# Fitting a nanobody to an ABM domain

A methionine, with its flexible, greasy side chain, projects from a helix of the target, an ABM domain-containing protein from Sphingomonadales. Around it lie charged residues, further helical surface, loops and strands. All structures and binding effects here are computed rather than measured, and may be mistaken.

Target: MAFSFLSRFRIKGECEDEFLALAREMEVLAQQEPGTLHYKFFRLAEPGMFAVHESFVDQQADEAHMAYAHNRPLIARIVDCMDGAYERELLFDLEPHPKG

Starting nanobody: QVQLQESGGGLVQAGGSLRLSCAASGNTYSIYSMGWYRQAPGKERELVASITYTGRTNYADSVKGRFTISRDNAKNTVYLQMNSLKPEDTAVYYCAANTYRNIRGGPVDLSNADYWGQGTQVTVSS

Predicted starting complex, target first:
């Protein structure tokens, strides 16, 4: 079962250009990571609000993603761009609908 | 899971200096903010200083100009240099750390810190 979550957050207006560059860099790097299945940032409908969908083969793959030396300063700088805390929801694959 | 270990407390005369250290161990790559709280007997725990992974600092008004927080990310260690100590600085000093996965109230806010150390006593004699 994949380890997946959606994080939603606000970005400080003065940081938006920097955040977009950082997010793009993280997406490129994530494509090279064993165990990272999906990693993509999104704008939300509310101005200044964004999300990231992260999916890993397991929790250890998430820990490996965070432990890469090149990721840690990028993650920290993205957090610096945030205005307030973020909220995280775990995501689970839908199971087939049971037959009647 | 993260463990925090404080060191460097002790007894010092007013006007003296101490340097506190807090070493983090375990899954330290998720730590974003680290800092120091203190609690004197009969008083509530109060923020002394905090520092983010990127080096942004915050200080209580009562310690500005006297205390300096710094961080060595390679060693996962935060330091508090305490100069010009006063008897009112006497307290147990606690190391605190937040992770970026559970940040609430902003990147520097340690009021709901994920991890706390056991504390180290600082006693300033007059």

Numbering is sequential along each chain. Mutated residues and CDR loops belong to the nanobody, and the residues they contact belong to the target. Each candidate is built on, and compared with, the best design so far.

## Candidate 1

In CDR1, Tyr32 packs against Ala76 and Val79 and hydrogen-bonds to Asp80. What does Tyr32→Leu do?

Prediction: Binding is reduced. Leucine keeps the packing but has no hydroxyl for Asp80, which may matter in this starting design.

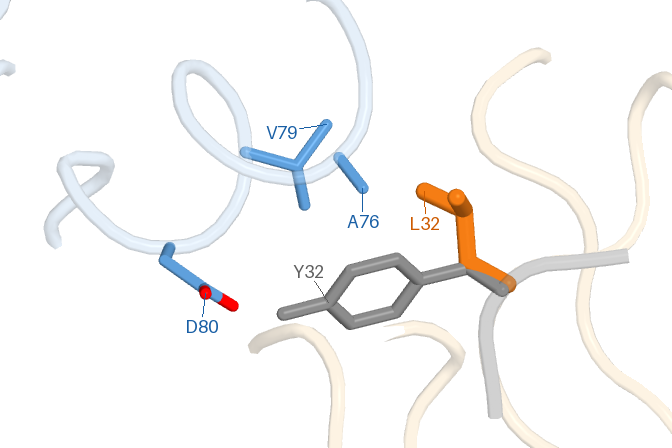
Tyr32→Leu beside Ala76, Val79 and Asp80, with the old side chain gray, the new one orange and target residues blue. Here and below, any dashes link polar atoms that lie close in one sampled model; the description keeps to bonds found in a majority of the models.

## Candidate 2

Gly106 in CDR3 grazes Gly84 and Ala85. How does Gly106→Asn fare?

Prediction: It ranks better and is carried forward. Asparagine packs against both residues. The nanobody's Asn102 and Ile103 gain backbone hydrogen bonds to Tyr86 and Arg88, and its Arg104 forms a salt bridge with Glu87, suggesting the whole loop settles closer.

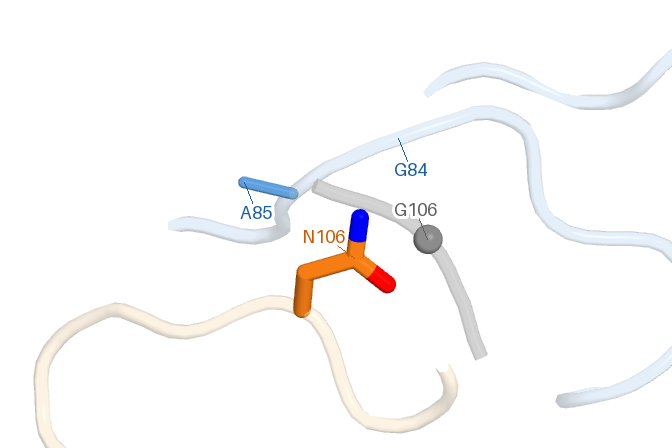
Gly106→Asn near Gly84 and Ala85, with the old binder laid onto the new pose.

## Candidate 3

Tyr32 still touches Ala76, Val79 and Asp80, while Ile103 in CDR3 pairs backbones with Arg88. What follows from Tyr32→Asn with Ile103→His?

Prediction: Binding is improved, and both mutations stay. Asn32 only brushes Ala76 and Val79, and His103 has no steady contact. The contacts do not explain the gain, but the bond from position 32 to Asp80 appears dispensable here.

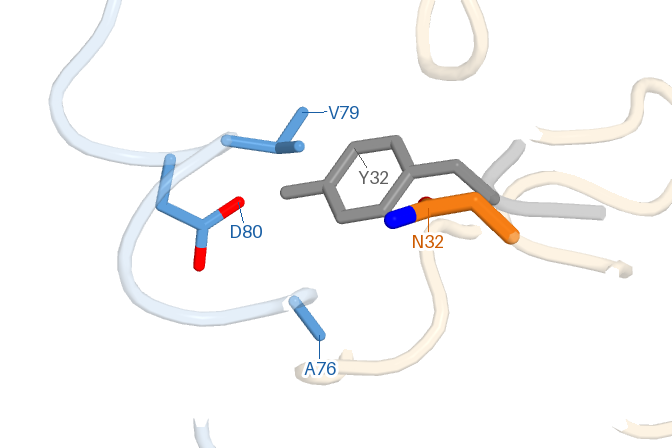
Tyr32→Asn beside Ala76, Val79 and Asp80.

## Candidate 4

Thr54 in CDR2 packs against Ala76 and Asp80 and hydrogen-bonds to the latter. In CDR3, Tyr100 covers Met66, Ile75 and Val79, and Gly105 pairs backbones with Tyr86. What about Thr54→Lys, Tyr100→Val and Gly105→Ile?

Prediction: The candidate ranks far worse. The model cannot place it reliably, so no single mutation can be blamed.

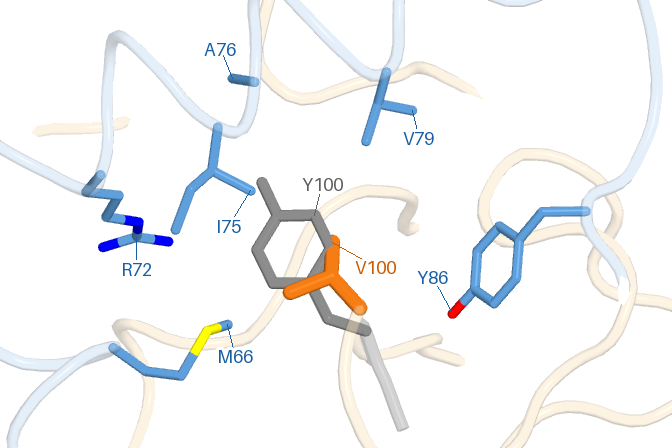
Tyr100→Val near Met66, Ile75 and Val79.

## Candidate 5

What if Tyr100→Ile alone replaces the ring lying against Met66, Ile75 and Val79?

Prediction: This is expected to be a weaker binder. Isoleucine reaches only Met66, and in this setting nothing seems to compensate for the lost hydrophobic packing.

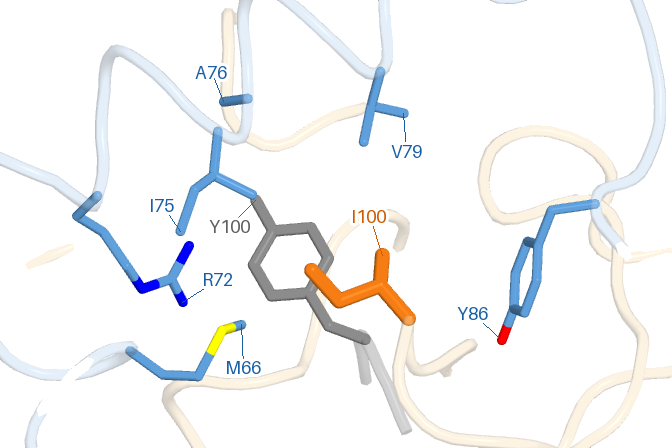
Tyr100→Ile near Met66, Ile75 and Val79.

## Candidate 6

In CDR1, Tyr29 rests on Glu63, Met66 and Ala67, and Ser30 on Met66. How do Tyr29→His and Ser30→Ala fare?

Prediction: Binding is greatly reduced. His29 loses Glu63 but hydrogen-bonds to Arg72, while Ala30 hardly reaches Met66. New packing by the nanobody's Arg56 on Asp80 and His103 on Leu90 does not rescue it. Looser contact at the methionine may contribute.

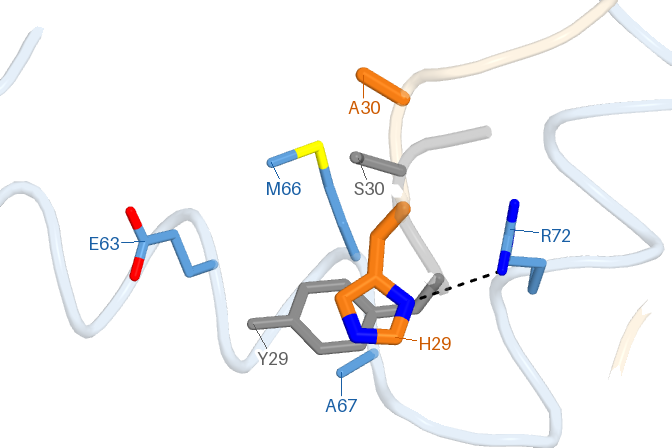
Tyr29→His and Ser30→Ala near Glu63, Met66, Ala67 and Arg72.

## Candidate 7

Tyr29 and Ser30 both touch Met66, and Tyr53 in CDR2 lies against Arg72, Pro73 and Ala76. What comes of Tyr29→Phe, Ser30→Gly and Tyr53→Leu?

Prediction: The trio is strongly deleterious, and no dependable pose emerges. Trimming side chains in two loops may remove too much support.

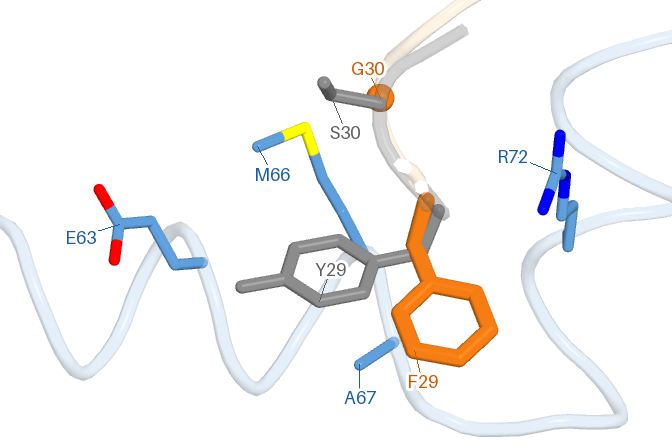
Tyr29→Phe and Ser30→Gly near Glu63, Met66, Ala67 and Arg72.

## Candidate 8

Arg56 in CDR2 forms a salt bridge with Asp80, close to the positive Lys12. Gly105 bonds to Tyr86, and Val108 in CDR3 skims Val79 and Asp80. What do Arg56→Lys, Gly105→Ile and Val108→Tyr do?

Prediction: By the model, binding is much less likely. Lys56 touches Asp80 without the salt bridge, still near Lys12, and Tyr108 finds no steady partner. Ile105 keeps the bond and packs on Tyr86, possibly displacing the nanobody's Pro107, which loses that contact.

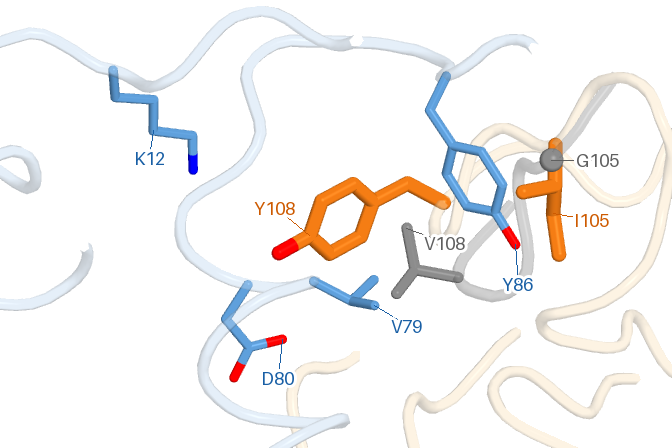
Gly105→Ile and Val108→Tyr near Val79, Asp80 and Tyr86.

## Candidate 9

Thr54 sits against Ala76 and Asp80, and Gly105 against the Tyr86 backbone. How do Thr54→Asn and Gly105→Tyr rank?

Prediction: Far worse. Asn54 keeps the Asp80 hydrogen bond but loses threonine's packing. Tyr105 retains its backbone bond and packs on Val79 and Tyr86, while Pro107 again loses Tyr86, hinting that the two compete for space.

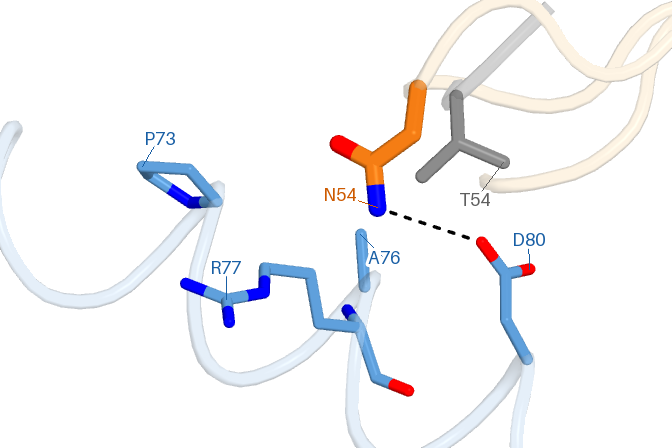
Thr54→Asn near Ala76 and Asp80.

## Candidate 10

Gly105 bonds to Tyr86, and Pro107 in CDR3 packs against Val79 and Tyr86. What happens with Gly105→Lys and Pro107→Ile?

Prediction: Binding is reduced. The old contacts survive, and Ile107 and the nanobody's Val108 both reach Met82, so contacts do not explain the drop. Glycine's backbone freedom or proline's rigidity may help shape the loop.

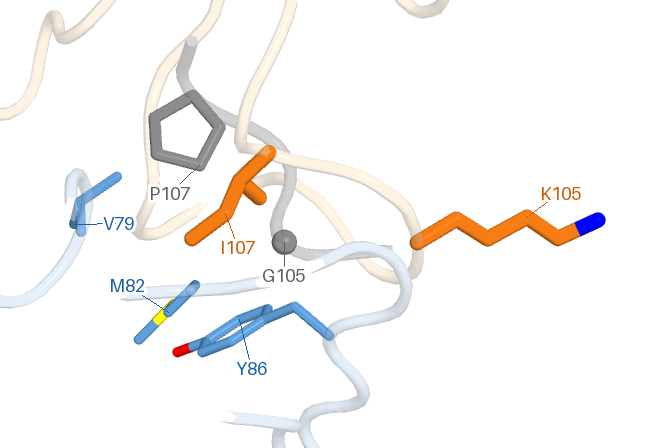
Gly105→Lys and Pro107→Ile near Val79, Met82 and Tyr86.

## Candidate 11

Tyr29 packs on Glu63, Met66 and Ala67. Asn32 lightly touches Ala76 and Val79, as Arg104 in CDR3 does Ala85 and Tyr86. What about Tyr29→Phe, Asn32→Gly and Arg104→Met?

Prediction: A much weaker binder is expected. Phe29 exchanges Glu63 for a backbone bond to Arg72, and neither Gly32 nor Met104 holds a contact. These modest changes leave the large drop unexplained.

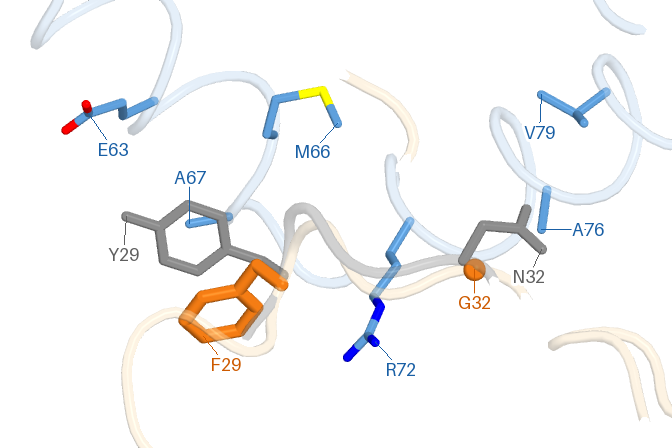
Tyr29→Phe and Asn32→Gly near Glu63, Met66, Ala76 and Val79.

## Candidate 12

Thr54 both packs against the helix and hydrogen-bonds to Asp80. What is the effect of Thr54→Ile alone?

Prediction: It is strongly deleterious, leaving the pose uncertain. Isoleucine is branched like threonine but bulkier and without a hydroxyl, so this spot probably needs a compact hydrogen-bond donor.

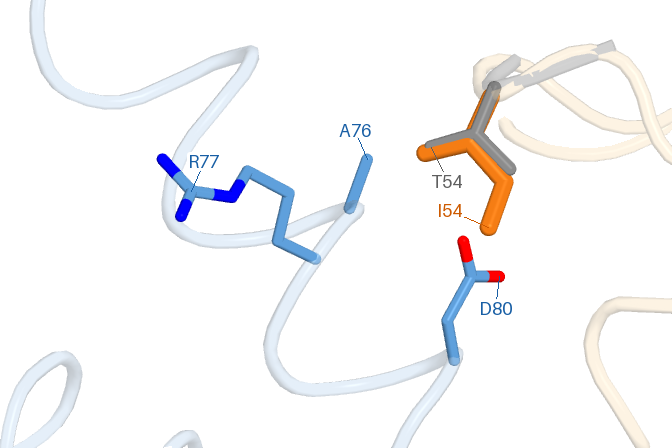
Thr54→Ile near Ala76, Arg77 and Asp80, with the variant laid onto the earlier design's pose.

## Candidate 13

Pro107 nestles against Val79 and Tyr86. How does Pro107→Lys fare?

Prediction: Binding is sharply reduced. Lysine leaves both partners and merely grazes Gly84 and Ala85. A flexible, charged side chain probably suits this hydrophobic patch poorly.

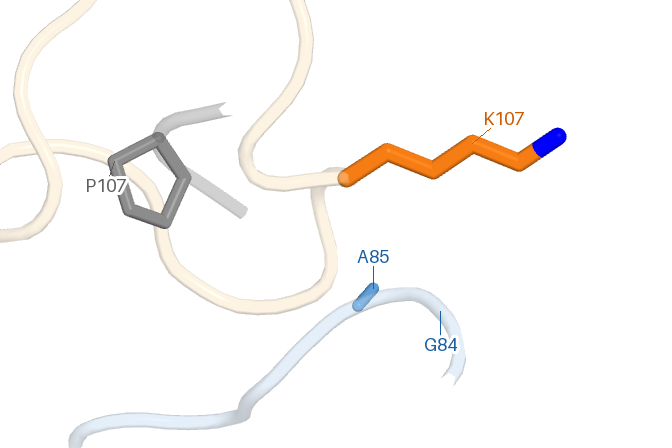
Pro107→Lys near Gly84 and Ala85, with the old binder laid onto the new pose.

## Candidate 14

Tyr29 covers Glu63, Met66 and Ala67, while Tyr100 covers Met66, Ile75 and Val79. What follows from Tyr29→Ile with Tyr100→Ile?

Prediction: The pair ranks far worse. Ile29 loses Glu63, and Ile100 packs only on Met66. Backbone bonds from Ile29 to Arg72, and from Ile100 to Tyr86 and Arg88, apparently do not compensate.

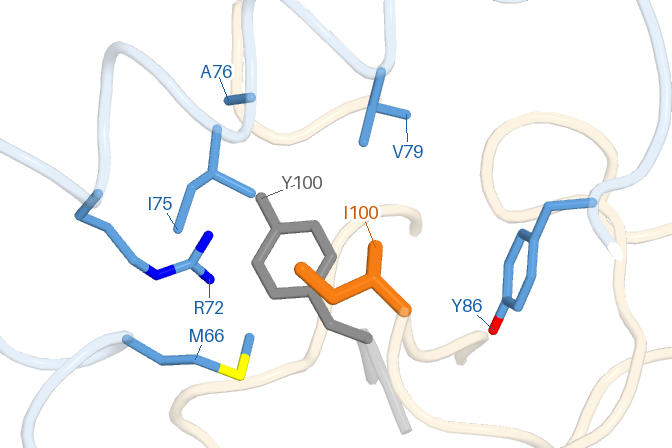
Tyr100→Ile near Met66, Ile75, Val79 and Tyr86.

## Candidate 15

The same two tyrosines flank Met66, and Arg104 brushes Ala85 and Tyr86. What do Tyr29→Gly, Tyr100→Thr and Arg104→Gly do?

Prediction: Binding is improved, and all three are carried forward. Gly29 makes a backbone bond to Arg72, Thr100 packs on Met66 and bonds through its backbone to Tyr86, and Gly104 just touches Ala85. The isoleucine pair made similar bonds, so these alone cannot explain the gain. Smaller residues may let the loops settle more comfortably, though no mutation is isolated.

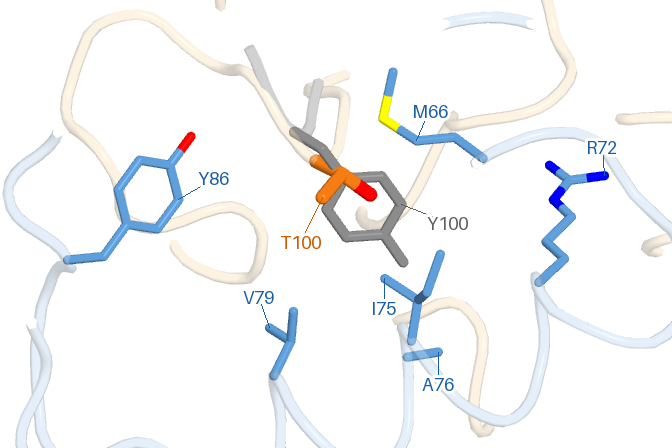
Tyr100→Thr near Met66, Ile75, Val79 and Tyr86.

## Candidate 16

Thr100 touches Met66 and Tyr86. Arg101 in CDR3 packs on Phe5 and Met66 and forms salt bridges with Glu54 and Asp62, near the positive Arg88. How do Thr100→Tyr and Arg101→Lys rank?

Prediction: They rank worse. Tyr100 regains Ile75 and Val79, but Lys101 makes only a backbone bond to Tyr86, and Gly29 loses Arg72. Lysine may be unable to span both acids as arginine's broad tip does.

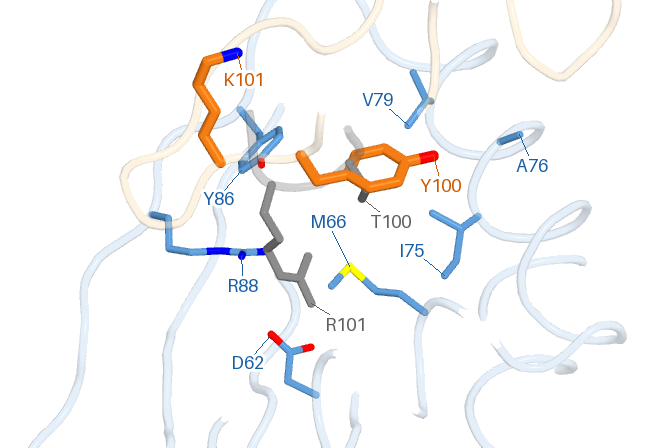
Thr100→Tyr and Arg101→Lys near Asp62, Met66, Val79 and Tyr86.

## Candidate 17

Gly29 bonds to Arg72, Arg101 bridges Glu54 and Asp62, and Gly104 skims Ala85. What comes of Gly29→Tyr, Arg101→Lys and Gly104→Arg?

Prediction: Binding is much less likely, by the model. Tyr29 packs on Met66 and Ala67, Arg104 pairs with Glu87, and CDR3 gains backbone bonds to Arg88. However, Lys101 keeps Asp62 and Met66 while losing Glu54 and Phe5, and the nanobody's Asn27, Ser30 and Tyr53 lose Glu63, Met66 and Pro73, respectively. Those losses presumably outweigh the gains.

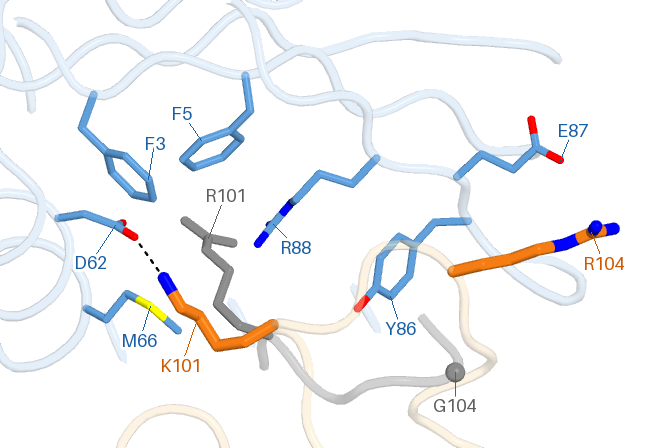
Arg101→Lys and Gly104→Arg near Phe5, Asp62, Glu87 and Arg88.

## What this target wants

Candidate 15 is the best overall, ranking far better than the start, with a confidently predicted interface. It carries Tyr29→Gly, Tyr32→Asn, Tyr100→Thr, Ile103→His, Arg104→Gly and Gly106→Asn.

Final nanobody: QVQLQESGGGLVQAGGSLRLSCAASGNTGSINSMGWYRQAPGKERELVASITYTGRTNYADSVKGRFTISRDNAKNTVYLQMNSLKPEDTAVYYCAANTTRNHGGNPVDLSNADYWGQGTQVTVSS

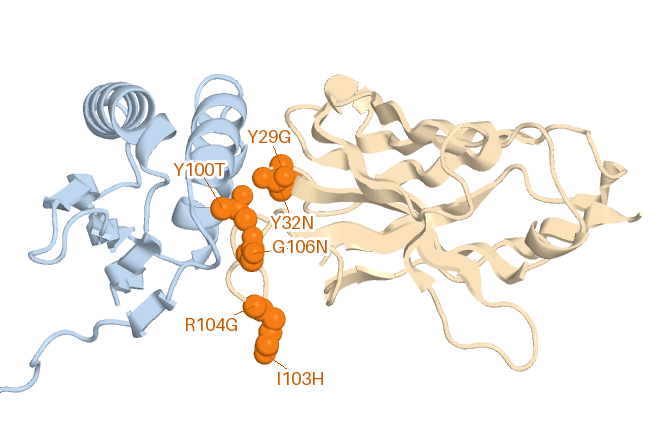
The final complex, with the target pale blue, the binder pale orange and side chains that differ from the start as orange spheres.

The predictions favor a CDR1 whose backbone hydrogen-bonds to the target's Arg72, with Ser30 against Met66. In CDR2, they favor compact, polar Thr54 at Asp80, supported by Arg56's salt bridge and Tyr53's ring along the helix.

In CDR3, they favor Arg101 reaching the target's Glu54 and Asp62, Gly105 pairing with the Tyr86 backbone, Asn106 against Ala85, and Pro107 on Val79 and Tyr86. Small residues at nanobody positions 29, 100 and 104 are favored as a set.

The clearest things to avoid are isoleucine at 54 and lysine at 107. Lysine at 101 and bulk at 105 also look unfavorable, though they appear only alongside other mutations. Extra contacts alone do not ensure better predicted binding.